Researcher: The target is a nuclease from Bacteroides: MTFEEMKSKYCGANIRKKHKDEEHKLQVSMMNWFRLQYPSMHHNLFAIPNGGRRDAITGRRLKEEGVLAGVSDLIFLKRNRHYGALLIETKTRKGTQRNSQKEWESKITEDGYKYVVVRSLDEFIKVVNDYLKDV

The starting binder is a nanobody: EVQLVESGGGLVQPGGSLTLSCAASGFTGSTYNLAWYRQAPGKKRELVAGVMKNGGLYYMDSVKGRFTISRDNAKNSVYLQMNSLRAEDTAVYYCAAVRLYPNPGSISYWGQGTLVTVSS

Co-folded model of the target and the binder:
């Protein structure tokens, strides 16, 4: 292992772990709020498994099973007046969408679904409440 | 069957403190998410704070740092410690127990409420 390989591996991994921890905490708080605020719809909001660290064999098997890059973190499977469902991507305040996420957003929006990026619990609360008002 | 009884409401001056208690019966241990809601006159009921069965916490932004929710499974009780009270905290406070199952989905039980008045 060269110095540059070691530097890239450990420095990049620590940054990604910090961002994953922040996104994890935000997403957990979003789920907690939703389950308390709208318990009758708890079946309608759930996570889409779409990532994680894997060896090449595990990653290939998941893609063969239908995992698709760029899919949002959460789906609120509830129709409103204008959209078939609400797709929710969780980002840190400084996080950006990757190209696969932007492409997926574009395709799903064309198909009549609403896609949002949320960076705080307050944003999530507002987005969900506004979505439910559009009856 | 699950029953919830709130206590600890009353009249308090701004900046004061109160502890709300909710005694629960008819459920086993920590199988429920527990929460406090409030409803001010002319307003919709709003979620104030929650403690999930897995220990996860929720606080609405306006009470963060001032209110603390806790549960005592040995006493089947949930508490809301309210500090630095403001006039806008005036409301009827309700305790609720929420159980999320795949079928029938969810079950919610509510107390009858306890009035908190924050006034000079």
């Amino acid at each position: 292992m060269t110095f540059e390989e070691m530097k890239s591996k450990y420095c990049g991994a620590n940054i990604r772990k910090k961002h994953k921890d922040e996104e994890h905490k935000l997403q957990v708080s979003m789920m907690n709020w939703f389950r308390l605020q709208y318990p009758s719809m708890h079946h309608n909001l759930f996570a889409i498994p779409n990532g994680g660290r894997r060896d090449a064999i595990t990653g290939r098997r998941l893609k063969e099973e239908g995992v698709l890059a760029g899919v949002s973190d959460l789906i609120f499977l509830k129709r409103n007046r204008h959209y078939g469902a609400l797709l929710i991507e969780t980002k840190t305040r400084k996080g950006t969408q990757r190209n696969s996420q932007k492409e997926w957003e574009s395709k799903i929006t064309e198909d009549g679904y609403k896609y949002v990026v949320v960076r705080s619990l307050d944003e999530f609360i507002k987005v969900v409440n506004d979505y439910l008002k559009d009856v | 069957e699950v029953q919830l009884v709130e206590s600890g409401g009353g009249l308090v001056q701004p900046g004061g403190s109160l502890t709300l208690s909710c005694a629960a019966s008819g459920f086993t241990g920590s199988t429920y998410n527990l929460a406090w809601y409030r409803q001010a006159p002319g307003k919709k009921r709003e979620l104030v704070a929650g403690v999930m069965k897995n220990g996860g916490l929720y606080y609405m932004d306006s009470v963060k740092g001032r209110f603390t929710i806790s549960r005592d499974n040995a006493k089947n009780s949930v508490y809301l410690q309210m500090n630095s009270l403001r006039a806008e905290d005036t409301a009827v406070y309700y305790c609720a127990a929420v159980r999320l199952y795949p079928n029938p989905g969810s079950i919610s039980y509510w107390g009858q409420g306890t009035l908190v008045t924050v006034s000079s």

Where do they meet?

Modeller: The nanobody covers a helical patch of the target around N32, W33, L36 and L121, with CDR3 reaching P39, S40 and H42. Numbering is sequential along each chain, with no antibody scheme applied. Structures and outcomes alike are computed predictions, not measurements. Each trial is compared with the parent, the best design so far.

Researcher: Binder G50, in CDR2, grazes target L36. What does G50I do?

Modeller: It scores below the parent, and the model cannot place it confidently. There may be too little room for a branched side chain.

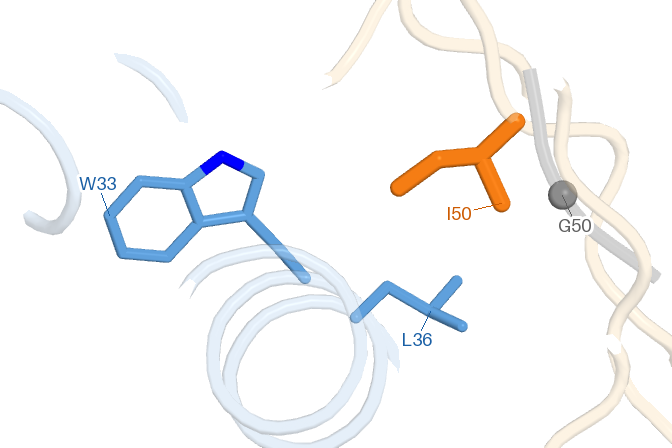
G50I near target W33 and L36, with the old residue gray, the new one orange and the target blue. The close-ups each come from a single predicted structure, whose polar contacts are dashed; the text goes by what most predictions agree on, which may be fewer bonds.

Researcher: In CDR3, S106 rests on target P39 and hydrogen-bonds to the backbone of P39 and S40. How does S106W fare?

Modeller: By the model, it is less likely to bind. No reliable pose emerges, but tryptophan lacks serine's hydroxyl and could crowd this target loop.

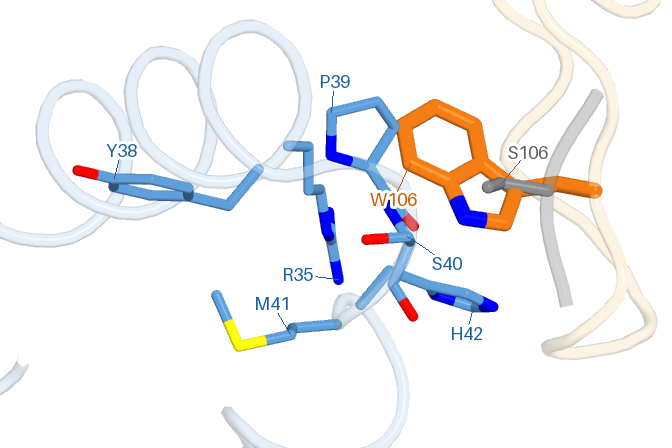
S106W laid onto the parent's pose, near target P39, S40 and H42.

Researcher: And G56S, where the CDR2 glycine just brushes target N32?

Modeller: It scores about level with the parent and is not kept. The serine has no lasting contact. The pose shifts, adding a salt bridge from binder K64 to target D122 and setting binder P104 against target R35, without a net benefit.

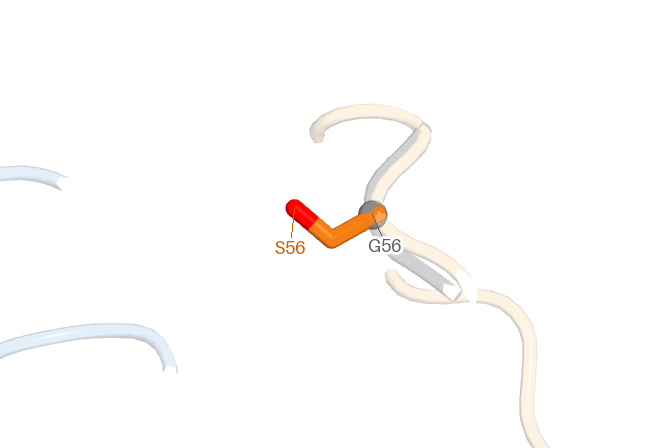
G56S with the parent laid onto the new pose and no target residue near enough to draw.

Researcher: M52, also in CDR2, lies against target N32 and L36. What about M52S?

Modeller: That scores far below the parent. Its placement is uncertain, but serine is probably too short and polar to replace methionine against the leucine.

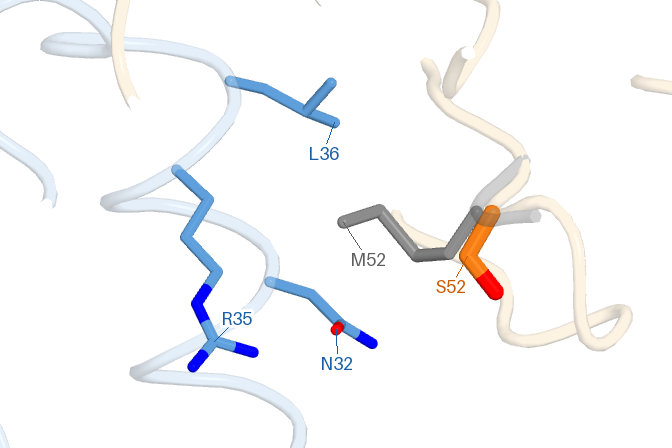
M52S laid onto the parent's pose, beside target N32, R35 and L36.

Researcher: How does M52T do, replacing the same methionine on target N32 and L36?

Modeller: It scores below the parent, again without a dependable pose. Threonine has one more methyl group than serine, yet presumably still lacks the reach.

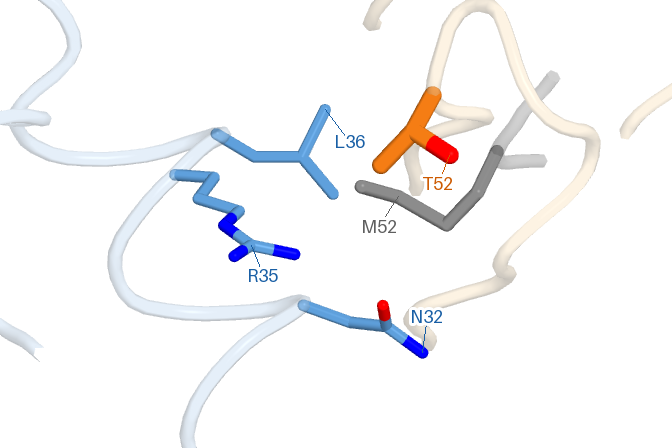
M52T beside target N32, R35 and L36.

Researcher: Y58 in CDR2 sits on target W33 and L121. What happens with Y58K?

Modeller: The model makes it far less likely to bind and finds no convincing arrangement. A charged amine is probably costly against these hydrophobic residues.

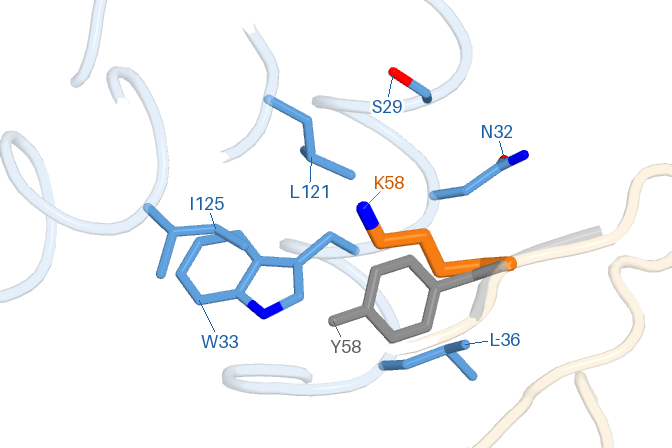
Y58K laid onto the parent's pose, near target W33, L121 and I125.

Researcher: S108 in CDR3 makes only glancing contact with target P39. What does S108R change?

Modeller: It scores above the parent and is carried forward. The arginine lies against target P39 and hydrogen-bonds to the backbone of Q37. Its length likely lets it reach a surface that serine could hardly use.

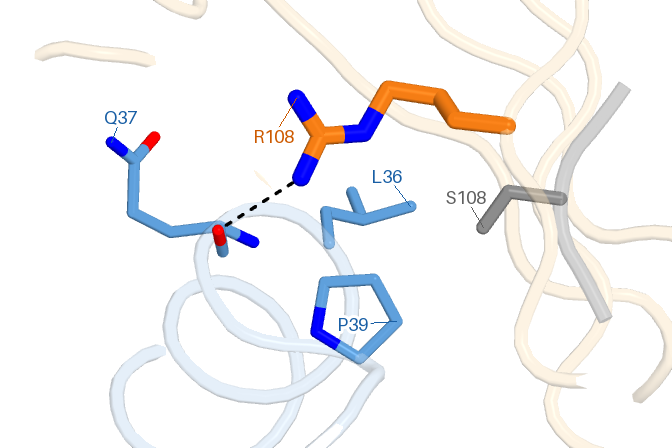
S108R beside target L36, Q37 and P39.

Researcher: In this parent, binder M52 touches target N32, R35 and L36. How does M52S fare here?

Modeller: It again scores far below the parent, with no trustworthy pose. Binder R108 apparently cannot make up for losing the methionine's packing.

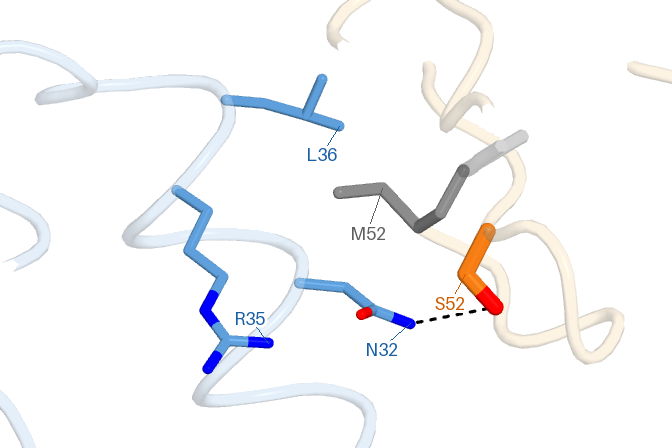
M52S near target N32, R35 and L36.

Researcher: Binder N33, in CDR1, skims target L36. What about N33F?

Modeller: Predicted binding becomes much less likely. The phenylalanine only grazes target N32, and the pose shifts. Binder A35 leaves target L36, binder L100 leaves target P39, and binder L57 loses a backbone hydrogen bond to target N32. The ring seems to dislodge existing contacts while offering little itself.

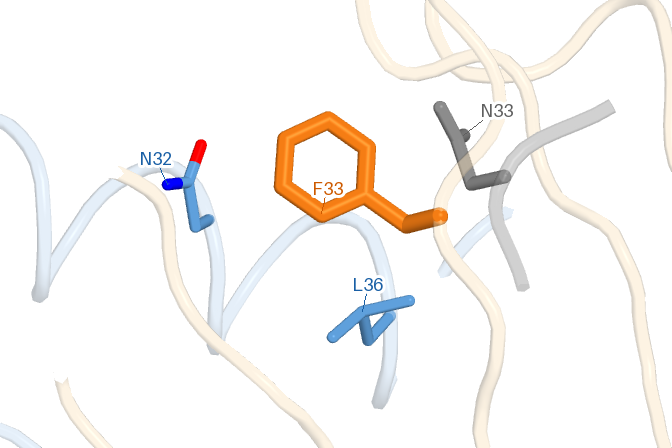
N33F beside target N32 and L36.

Researcher: P104 in CDR3 has no consistent target contact in the parent. What does P104G do?

Modeller: It is more likely to bind, by the model, and joins S108R in the parent. The glycine backbone hydrogen-bonds to target H42 and H43, and binder G105 regains the backbone bond to H42 that it had at the start. Removing proline's ring frees a backbone NH and probably lets the loop settle against the histidines.

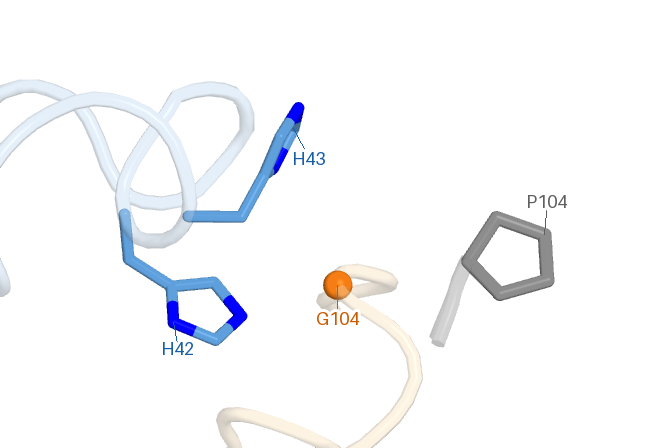
P104G near target H42 and H43, with the earlier binder laid onto the new pose.

Researcher: L57 in CDR2 hydrogen-bonds to target N32 through its backbone. How does L57A compare?

Modeller: It scores below the parent. The alanine has no stable contact, and binder Y58 trades target L121 for N32. Binder Y37 gains packing on target L36, and binder R45 a backbone bond to target Q37, but these do not compensate. The leucine side chain may help position its own backbone.

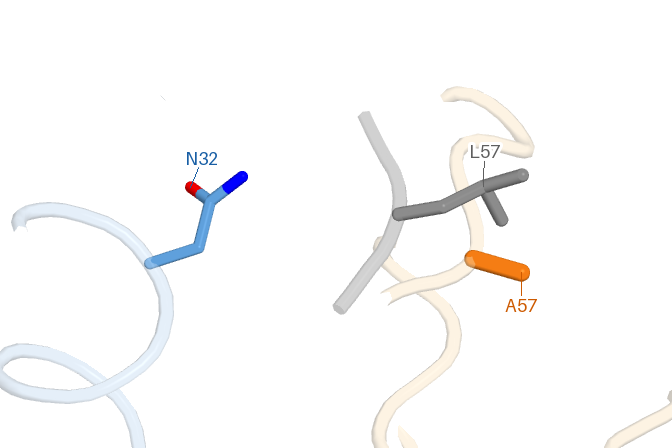
L57A beside target N32.

Researcher: And G104T, at the binder glycine whose backbone bonds to target H42 and H43?

Modeller: The model rates it less likely to bind. Threonine, like proline before it, makes no steady contact, suggesting that this turn depends on glycine's small size or backbone freedom.

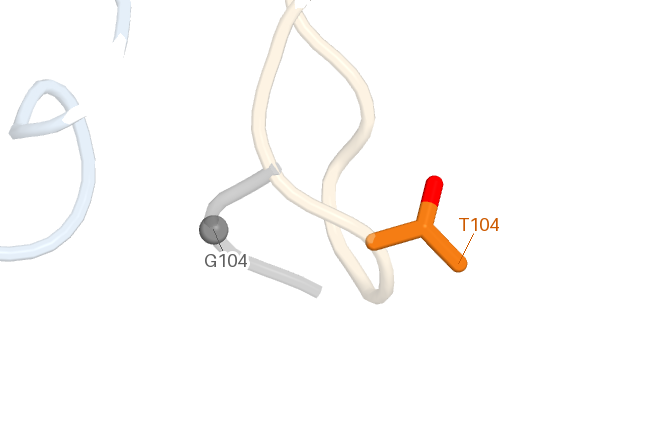
G104T with the parent laid onto the new pose and no target residue close enough to show.

Researcher: Returning to binder M52, on target N32 and L36, what does M52H give?

Modeller: A score below the parent's. Histidine keeps target N32 but loses L36, as does binder A35. The backbone bonds from binder L57 to target N32 and binder G104 to target H42 also go, although binder N33 now meets L36 and binder R108 recovers its intermittent bond to target Q37. A rigid, polar ring probably fits the leucine less well than flexible methionine.

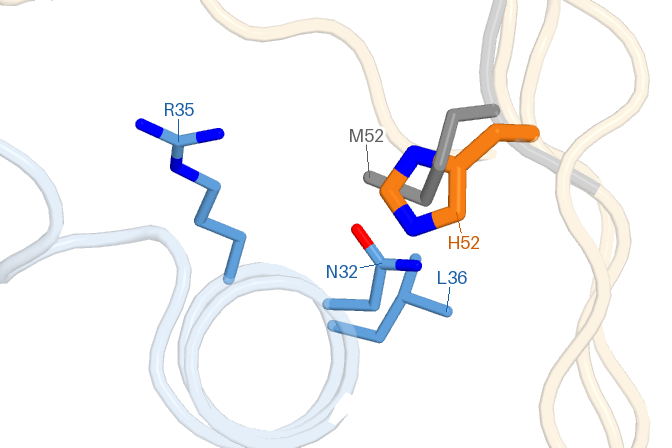
M52H beside target N32, R35 and L36.

Researcher: L100 in CDR3 nestles against target R35, P39 and H42. What about L100T?

Modeller: This mutation scores below the parent. Threonine retains target P39 and H42 but not R35. Backbone bonds from binder G104 to target H43 and binder G105 to target H42 disappear, while binder R108 bonds to target Q37. Leucine's longer nonpolar side chain may both cover the target and brace the loop.

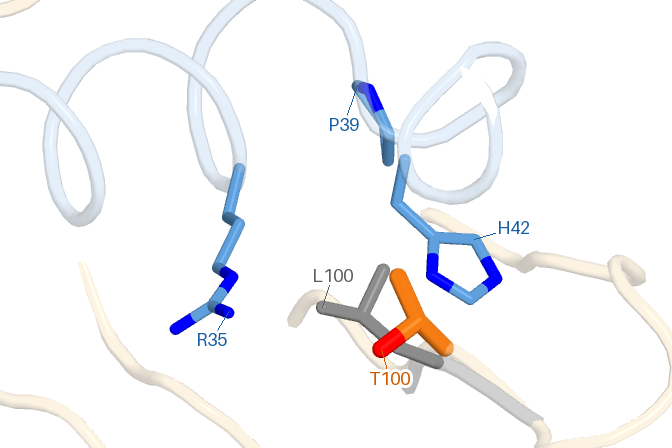
L100T beside target R35, P39 and H42.

Researcher: How does Y58V fare, replacing the binder tyrosine on target W33 and L121?

Modeller: It scores above the parent and is kept. Valine fits against target S29, N32 and W33. Binder M60 gains packing on target I125, while binder D61 and R108 hydrogen-bond to the backbones of target D122 and Q37, respectively. A compact hydrophobic side chain may let the framework approach more closely, without the charge that lysine brings.

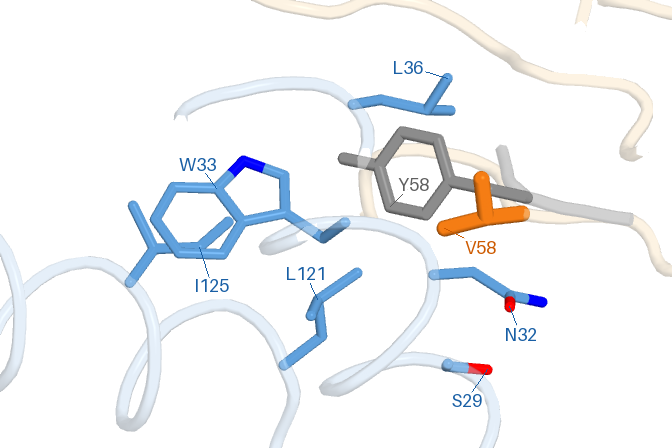
Y58V near target S29, N32, W33, L121 and I125.

Researcher: Which design ranks highest overall?

Modeller: S108R/P104G/Y58V, which scores far above the start, with a moderately confident predicted interface. Its sequence is: EVQLVESGGGLVQPGGSLTLSCAASGFTGSTYNLAWYRQAPGKKRELVAGVMKNGGLVYMDSVKGRFTISRDNAKNSVYLQMNSLRAEDTAVYYCAAVRLYPNGGSIRYWGQGTLVTVSS

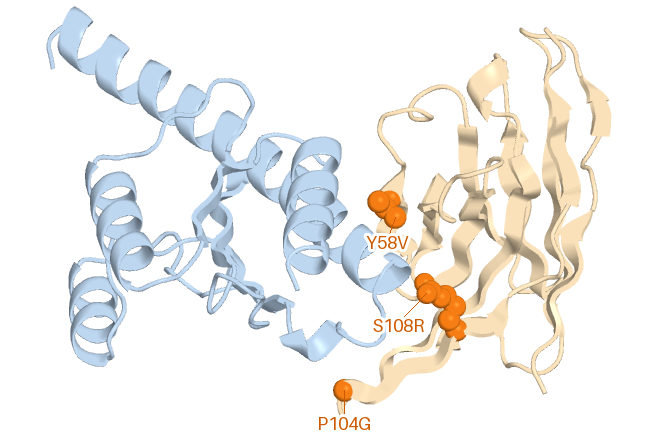
The whole final complex, with the target pale blue, the binder pale orange and the side chains changed by S108R/P104G/Y58V as orange spheres.

Researcher: What does this target want from a binder?

Modeller: The predictions favor closely fitted hydrophobic cover for target W33 and L36: flexible methionine at binder position 52 and compact valine at 58, supported by binder A35, Y37, L47 and M60. Around target P39, they favor leucine at binder position 100, with serine at 106 and arginine at 108 hydrogen-bonding to the target backbone. Glycine at binder position 104 appears to let the CDR3 backbone meet target H42, and leucine at 57 is preferred to alanine.

On the binder, they disfavor added bulk at 33, 50 and 106, short or polar replacements at 52 and 100, lysine at 58, and proline or threonine at 104.